Biochemist: The target is a bacterial mannose-6-phosphate isomerase of the cupin superfamily, and the site spans several strands and neighbouring loops. The binder is a nanobody, numbered sequentially along its chain.

The target sequence is MSEAVVSPVQRVRTVPKPWGHEEIFALVEGRFCGKTLHVKAGHSLSLQYHEVKEEVIAVQSGNALVEVGPDATALTELRLGPGDSLHLPPGMVHRVTAIDDLVLLEASTTELDDVVRLEDRYGREGTSAP

The starting binder is QVQLQESGGGSVQAGGSLRLSCVASGSVEFILLMDWYRQAPGKQRELVAGILSDGNAAYGDFVKGRFTISRDNAKNTVYLQMDSLKPEDTAVYYCAAVVRKTSHQALFYWGHGTQVTVSS

Structure prediction before any mutation:
């Protein structure tokens, strides 16, 4: 076993979003990604699914309404509070709405650009800029 | 826009029952969920129960099976059946709704509250 080199300590970077911000605290390409999402009360993430990316979301603080289903016409609703976790396999349509200020944890595979955004009956979305 | 009106509060002896109602009007087709909260004097507002548009319900830990939330979609009304009431349940009970405004925004609306008083 070769000698392992200590990696430099890195500062977690904050990425601004229209709904708040995210922190990508872990990224090992081809293996795993970990994020904390800070979602302002009343904001929703995009209605979307992933073709390959697999993720689990968990609530650290606050409350989330999660719309989830096999397609956008067959969504069910779940309420997630602190300590609740939900598996989102590839193909599962979902949208997360912060009922109050929400801190959401995400563990996923590393396909970060694998997002298929869907339109719904509520008209045009807010900004999707990173 | 959604307006919420609570009713059914009042005074009852410990061990008794009350049924609260909350009638929603306005843009009711965009309601994602409706909740009951309560606030006793000097206390923070706390979730009592919530119900999703598909009928899935959630309860605060202190409820311990004593309260049941339900909805009548035809009347745009949510009910809170409160049984085995204790003096500690004395509070103003508020109806709240989360309403979809856009694909990326929901708004939170509150009713005016209804007083529940449980005497020992």
């Amino acid at each position: 076993m070769s000698e392992a080199v200590v990696s430099p300590v890195q500062r977690v970077r904050t990425v601004p979003k229209p709904w708040g911000h995210e922190e990508i605290f872990a990224l090992v390409e081809g293996r795993f990604c970990g994020k904390t999402l800070h979602v302002k009360a009343g904001h929703s993430l995009s209605l979307q699914y992933h073709e390959v990316k697999e993720e689990v979301i968990a609530v650290q603080s606050g409350n989330a309404l999660v719309e989830v289903g096999p397609d956008a016409t067959a969504l069910t609703e779940l309420r997630l509070g602190p300590g609740d976790s939900l598996h989102l396999p590839p193909g599962m349509v979902h949208r997360v709405t912060a009922i109050d200020d929400l801190v959401l944890l995400e563990a996923s595979t590393t396909e970060l650009d694998d997002v298929v955004r869907l339109e719904d009956r509520y008209g045009r979305e807010g900004t999707s800029a990173p | 826009q959604v307006q919420l009106q609570e009713s059914g509060g009042g005074s009852v002896q410990a061990g008794g029952s009350l049924r609260l109602s909350c009638v929603a009007s306005g843009s009711v087709e965009f309601i994602l969920l409706m909740d009951w909260y309560r606030q006793a004097p000097g206390k923070q507002r706390e979730l009592v129960a919530g119900i999703l548009s598909d009928g899935n319900a959630a309860y605060g830990d202190f409820v311990k099976g004593r309260f049941t939330i339900s909805r009548d979609n035809a009347k745009n009304t949510v009910y809170l059946q409160m049984d085995s009431l204790k003096p500690e349940d004395t509070a103003v009970y508020y109806c709240a709704a989360v309403v979809r405004k856009t694909s990326h925004q929901a708004l939170f609306y509150w009713g005016h509250g209804t007083q529940v008083t449980v005497s020992s």

Structural biologist: All the structures and binding outcomes here are computed, not measured. Each design is compared with the incumbent, the best so far.

Biochemist: Does tyrosine in place of the binder's Gln105, with methionine in place of Phe108, strengthen binding?

Structural biologist: Yes, predicted binding strengthens, making this the incumbent. In CDR3, Gln105 only grazes the target, whereas tyrosine rests against the target's Gly42 and His43. Position 108 stays peripheral. The ring's broader surface plausibly helps, though neither substitution is isolated.

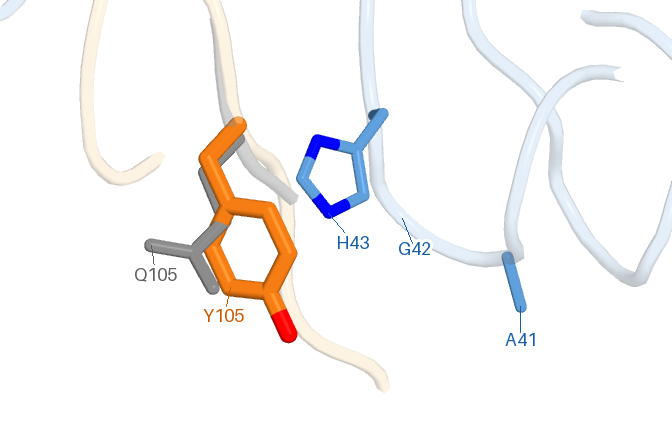
Tyrosine in place of Gln105 near the target's Gly42 and His43, with the old side chain gray, the new orange and the target blue. Each close-up shows one of several predicted models, with close polar atoms joined by dashes; the text goes by what most predictions agree on, which may be fewer bonds.

Biochemist: With asparagine in place of Asp54 and arginine in place of Asn56, does the binder hold more or less avidly?

Structural biologist: More avidly, by prediction, so both carry forward. These CDR2 positions go from little contact to hydrogen bonding with the backbone of the target's Glu77. Asn54 also bonds to the target's Thr76, and Arg56 lies against its Leu78. Removing negative charge beside Glu77 may help too.

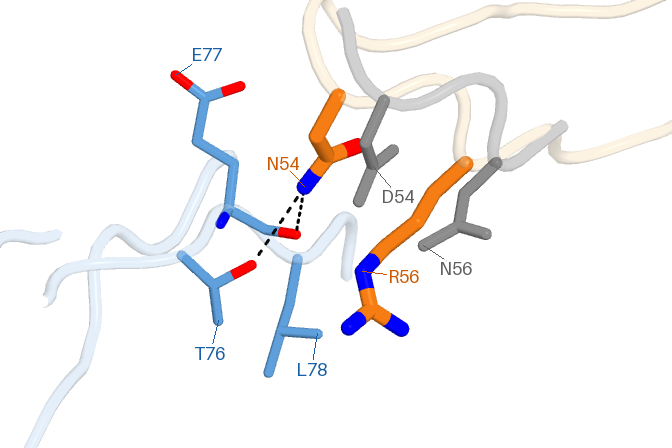
Asparagine in place of Asp54 and arginine in place of Asn56, by the target's Thr76, Glu77 and Leu78.

Biochemist: My colleague expects poorer binding with leucine in place of Val98 and aspartate in place of His104. Is that so?

Structural biologist: No, modelled binding is stronger, and this becomes the incumbent. The contacts don't explain why. The binder's Leu98 only brushes the target. Asp104 keeps the backbone hydrogen bond to the target's Ser44, but loses histidine's other contacts and sits near a like charge, the target's Glu119.

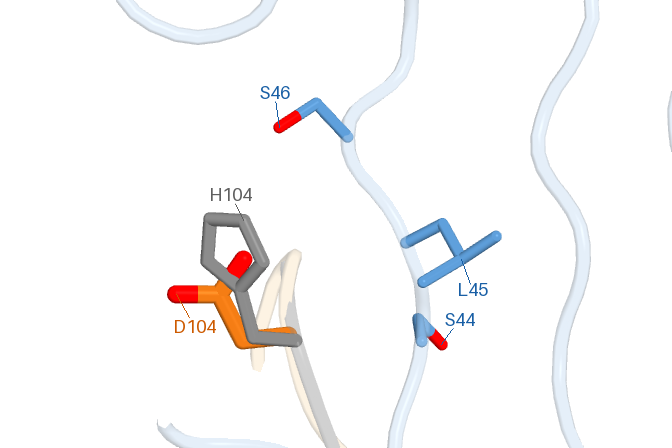
Aspartate in place of His104, beside the target's Ser44, Leu45 and Ser46.

Biochemist: How do tryptophan in place of Leu32 and proline in place of Ala58 affect the favourability of binding?

Structural biologist: Predicted favourability falls sharply. In CDR1, leucine lies against the target's Leu65, while tryptophan also reaches its Glu67 and Thr97. The binder's Leu33 and Leu52 lose packing, perhaps displaced by the bulk. Proline makes little contact but could strain CDR2.

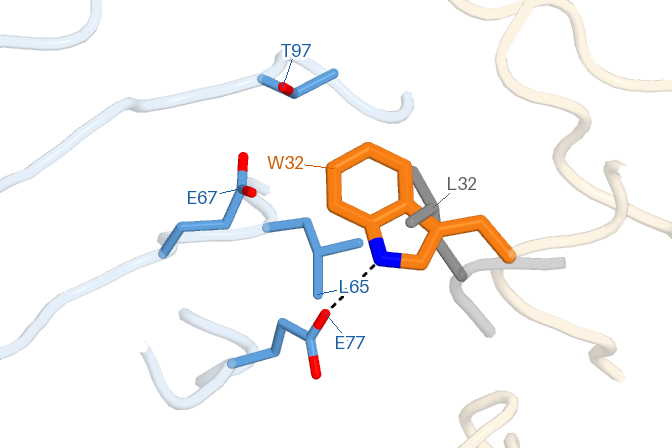
Tryptophan in place of Leu32, among the target's Leu65, Glu67, Glu77 and Thr97.

Biochemist: Does glutamate in place of Asp35, with threonine in place of Ala106, tighten binding?

Structural biologist: No, computed binding weakens. Glutamate keeps the salt bridge to the target's Arg79, and threonine adds contacts with its Gly42 and Thr97. But the binder's Leu32, Leu47 and Leu52 all lose packing, suggesting that the larger side chains disturb the fit.

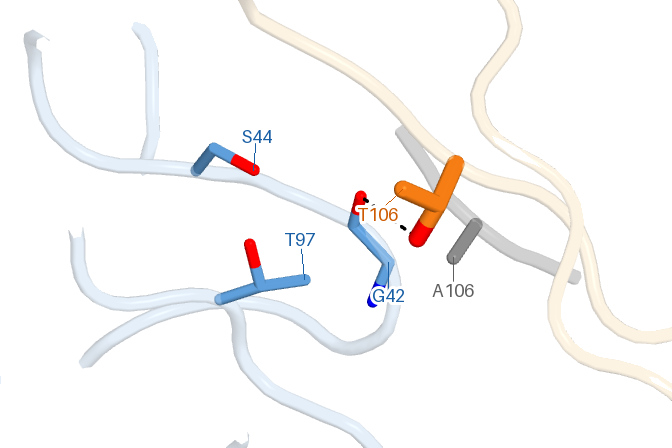
Threonine in place of Ala106, near the target's Gly42, Ser44 and Thr97.

Biochemist: Is binding more or less avid with arginine in place of Asp35 and phenylalanine in place of Arg100?

Structural biologist: Far less avid in the prediction, which finds no reliable binding arrangement. The incumbent's Asp35 pairs with the target's Arg79, so arginine there would presumably be repelled. Its Arg100 forms a salt bridge with the target's Glu67 and hydrogen bonds to Ser44 and Thr97, which phenylalanine cannot do.

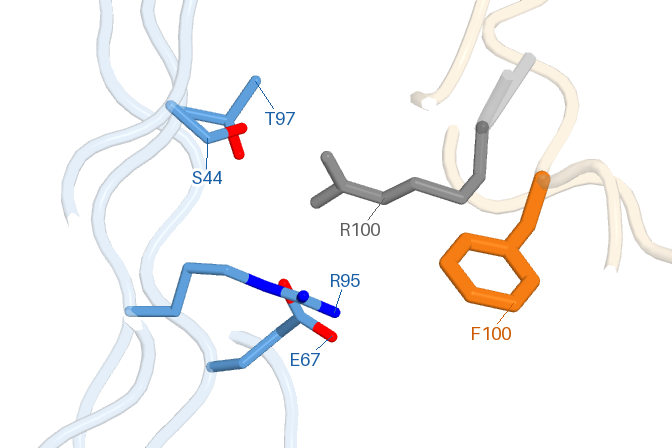
Phenylalanine in place of Arg100, laid onto the earlier pose by the target's Ser44, Glu67, Arg95 and Thr97.

Biochemist: Would my colleague be justified in expecting poorer binding from histidine in place of Asn54 and glutamate in place of Ala58?

Structural biologist: Yes, predicted binding is poorer. Histidine trades asparagine's bonds for others, to the target's Glu77 and Leu75 backbone. Glu58 gains a salt bridge with the target's Arg79, but the binder's Leu47 and Leu52 stop packing there. That loss may outweigh the new charge pair.

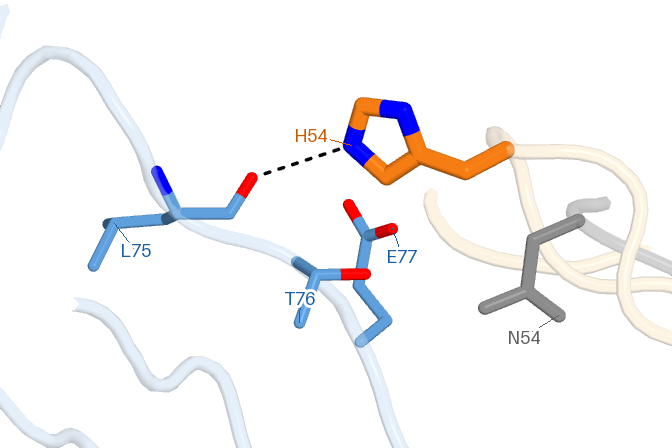
Histidine in place of Asn54, beside the target's Leu75, Thr76 and Glu77.

Biochemist: What happens to favourability with serine in place of Leu33 and leucine in place of Tyr105?

Structural biologist: It drops steeply in the model. Serine gives up packing on the target's Ile99 for a hydrogen bond to its Arg79. Leu105 still meets the target's His43, but not Gly42. Both changes shrink the nonpolar contact surface, which probably matters.

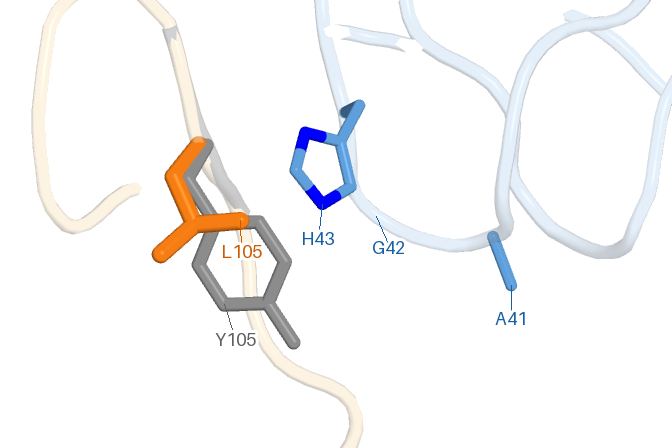
Leucine in place of Tyr105, near the target's Ala41, Gly42 and His43.

Biochemist: Do asparagine in place of Arg100 and glutamine in place of Asp104 strengthen binding?

Structural biologist: No, predicted binding is much weaker. Asn100 hydrogen bonds to the target's Arg121 instead of arginine's former partners, and Gln104 has no stable contact, losing the backbone bond to the target's Ser44. Short, neutral asparagine seems unable to hold CDR3 in position.

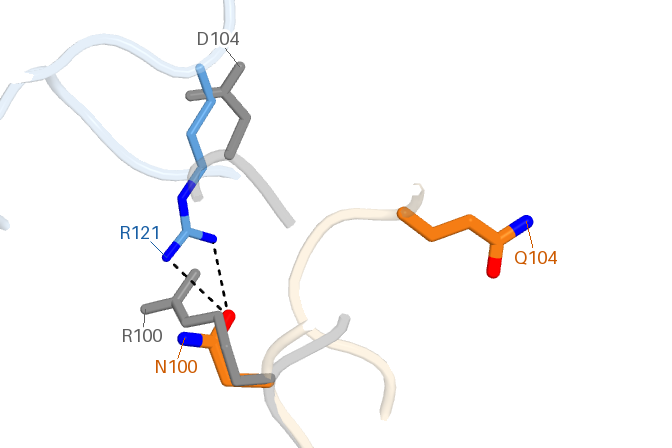
Asparagine in place of Arg100 and glutamine in place of Asp104 near the target's Arg121, with the old binder laid onto the new pose.

Biochemist: Does aspartate in place of Leu52, with leucine in place of Arg100, make binding more or less avid?

Structural biologist: Far less avid, by prediction, with no trustworthy pose. The incumbent's Leu52 nestles among the target's Leu65, Glu77, Leu78 and Arg79, where aspartate would bring charge against nonpolar surface. Leu100 cannot make arginine's polar bonds. Either loss could be responsible.

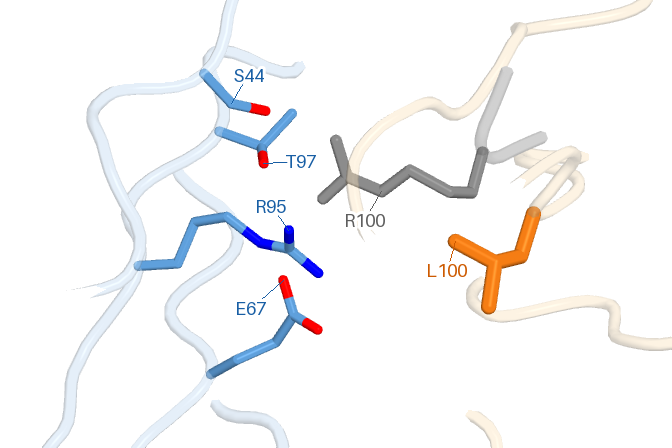
Leucine in place of Arg100, laid onto the earlier pose by the target's Ser44, Glu67, Arg95 and Thr97.

Biochemist: My colleague thinks threonine in place of Ala58 and alanine in place of Ser103 bind more poorly. Do they?

Structural biologist: No, predicted binding is comparable, and the incumbent stays. Threonine makes fuller contact with the target's Arg79, without evident benefit. The binder's residue 103 bonds to the target's Arg95 through its backbone, which alanine preserves, so the hydroxyl appears dispensable.

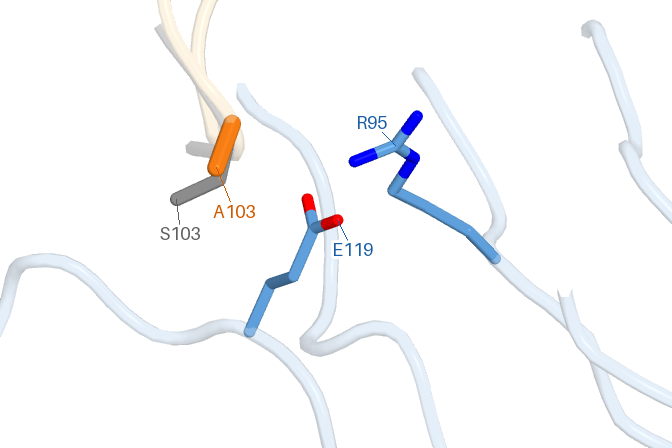
Alanine in place of Ser103, near the target's Arg95 and Glu119.

Biochemist: How does favourability respond to proline in place of Leu33 and histidine in place of Asp104?

Structural biologist: Computed favourability goes down. Proline only skims the target's Ile99, which leucine covers, and the binder's Leu52 loses some packing. Histidine retains the backbone bond to the target's Ser44 and adds a bond to its Ser46. Lost packing is a plausible cause, though this also reverses part of an earlier gain.

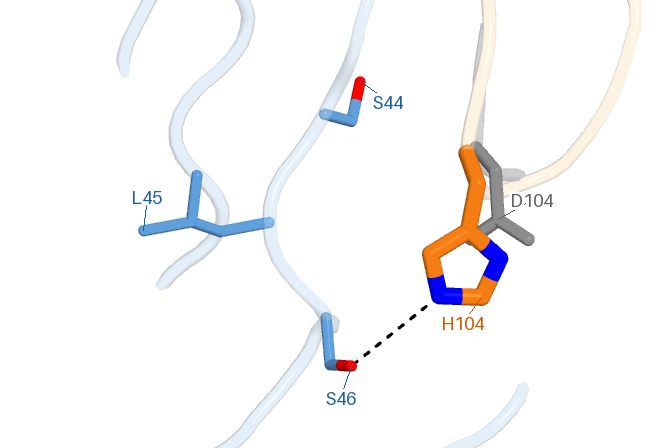
Histidine in place of Asp104, beside the target's Ser44, Leu45 and Ser46.

Biochemist: Is binding strengthened by phenylalanine in place of Leu32 and lysine in place of Tyr105?

Structural biologist: No, it is predicted to weaken. Phenylalanine keeps contact with the target's Leu65 and, like tryptophan, extends to its Glu67, possibly crowding it. Flexible lysine makes only glancing contact with the target's Gly42 and His43, where tyrosine's ring sits snugly.

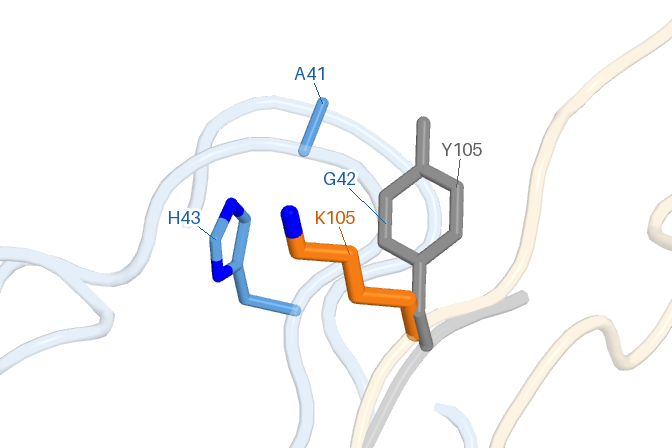
Lysine in place of Tyr105, near the target's Ala41, Gly42 and His43.

Biochemist: More or less avid with methionine in place of Leu98 and glycine in place of Ala106?

Structural biologist: Less avid, in the model. Methionine meets the target's Ile99 more fully, and glycine keeps the backbone bond to its Gly42, while the binder's Leu47 slips off the target's Arg79. The contacts explain little, though glycine may loosen CDR3.

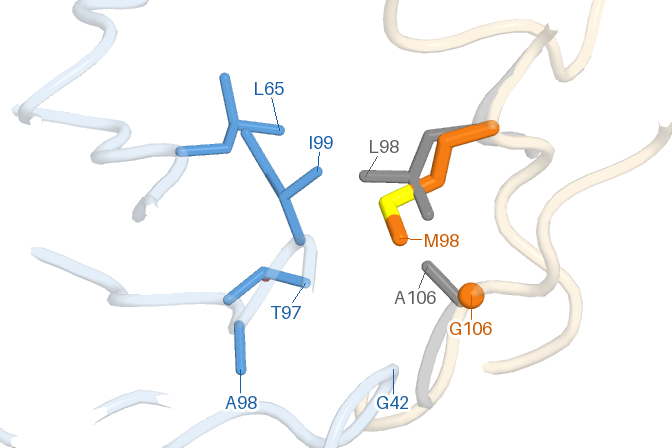
Methionine in place of Leu98 and glycine in place of Ala106, near the target's Gly42, Thr97 and Ile99.

Biochemist: Does proline in place of both Ser103 and Asp104 give poorer binding, as my colleague suspects?

Structural biologist: Yes, far poorer by prediction. The backbone bonds to the target's Arg95 and Ser44 vanish, with Pro104 resting on its Tyr122 instead. The binder's Arg100 also loses its bond to the target's Thr97. Proline lacks an amide hydrogen and restricts the backbone, so the pair probably reshapes the loop.

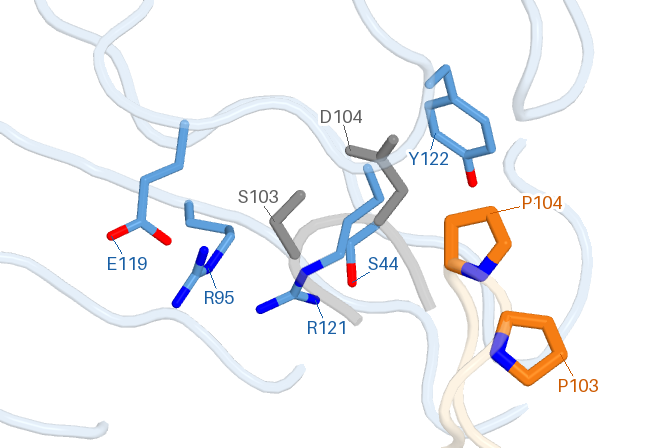
Proline in place of Ser103 and Asp104, near the target's Ser44, Arg95 and Tyr122.

Biochemist: Which design is best overall?

Structural biologist: The third, carrying Asn54, Arg56, Leu98, Asp104, Tyr105 and Met108. It is predicted to bind far better than the start, with a confidently modelled interface.

Its sequence is QVQLQESGGGSVQAGGSLRLSCVASGSVEFILLMDWYRQAPGKQRELVAGILSNGRAAYGDFVKGRFTISRDNAKNTVYLQMDSLKPEDTAVYYCAALVRKTSDYALMYWGHGTQVTVSS

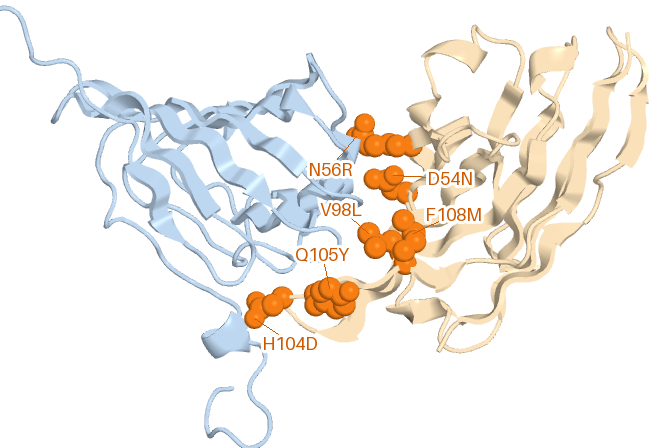
The final complex, with the target pale blue, the binder pale orange and side chains that differ from the start as orange spheres.

Biochemist: What does this target want from a binder?

Structural biologist: Substitutions come in pairs, so individual roles are inferred. The predictions favour arginine at binder position 100, reaching the target's Glu67, Ser44 and Thr97, and aspartate at 35, facing its Arg79. They favour leucines at binder positions 32, 33, 47 and 52, covering the target's Leu65, Ile99 and Glu77 to Arg79.

They also favour hydrogen-bonding Asn54 and Arg56 along the target's Glu77 strand, and Tyr105 against its Gly42 and His43. Binder positions 103, 104 and 106 bond through the backbone, with serine or alanine, aspartate, and alanine respectively faring best.

In the binder, the predictions argue against replacing Arg100, reversing the charge at 35, aromatic bulk at 32, polar residues at 33 or 52, and prolines in these loops. Extra contacts tend not to pay when the existing leucine packing is lost.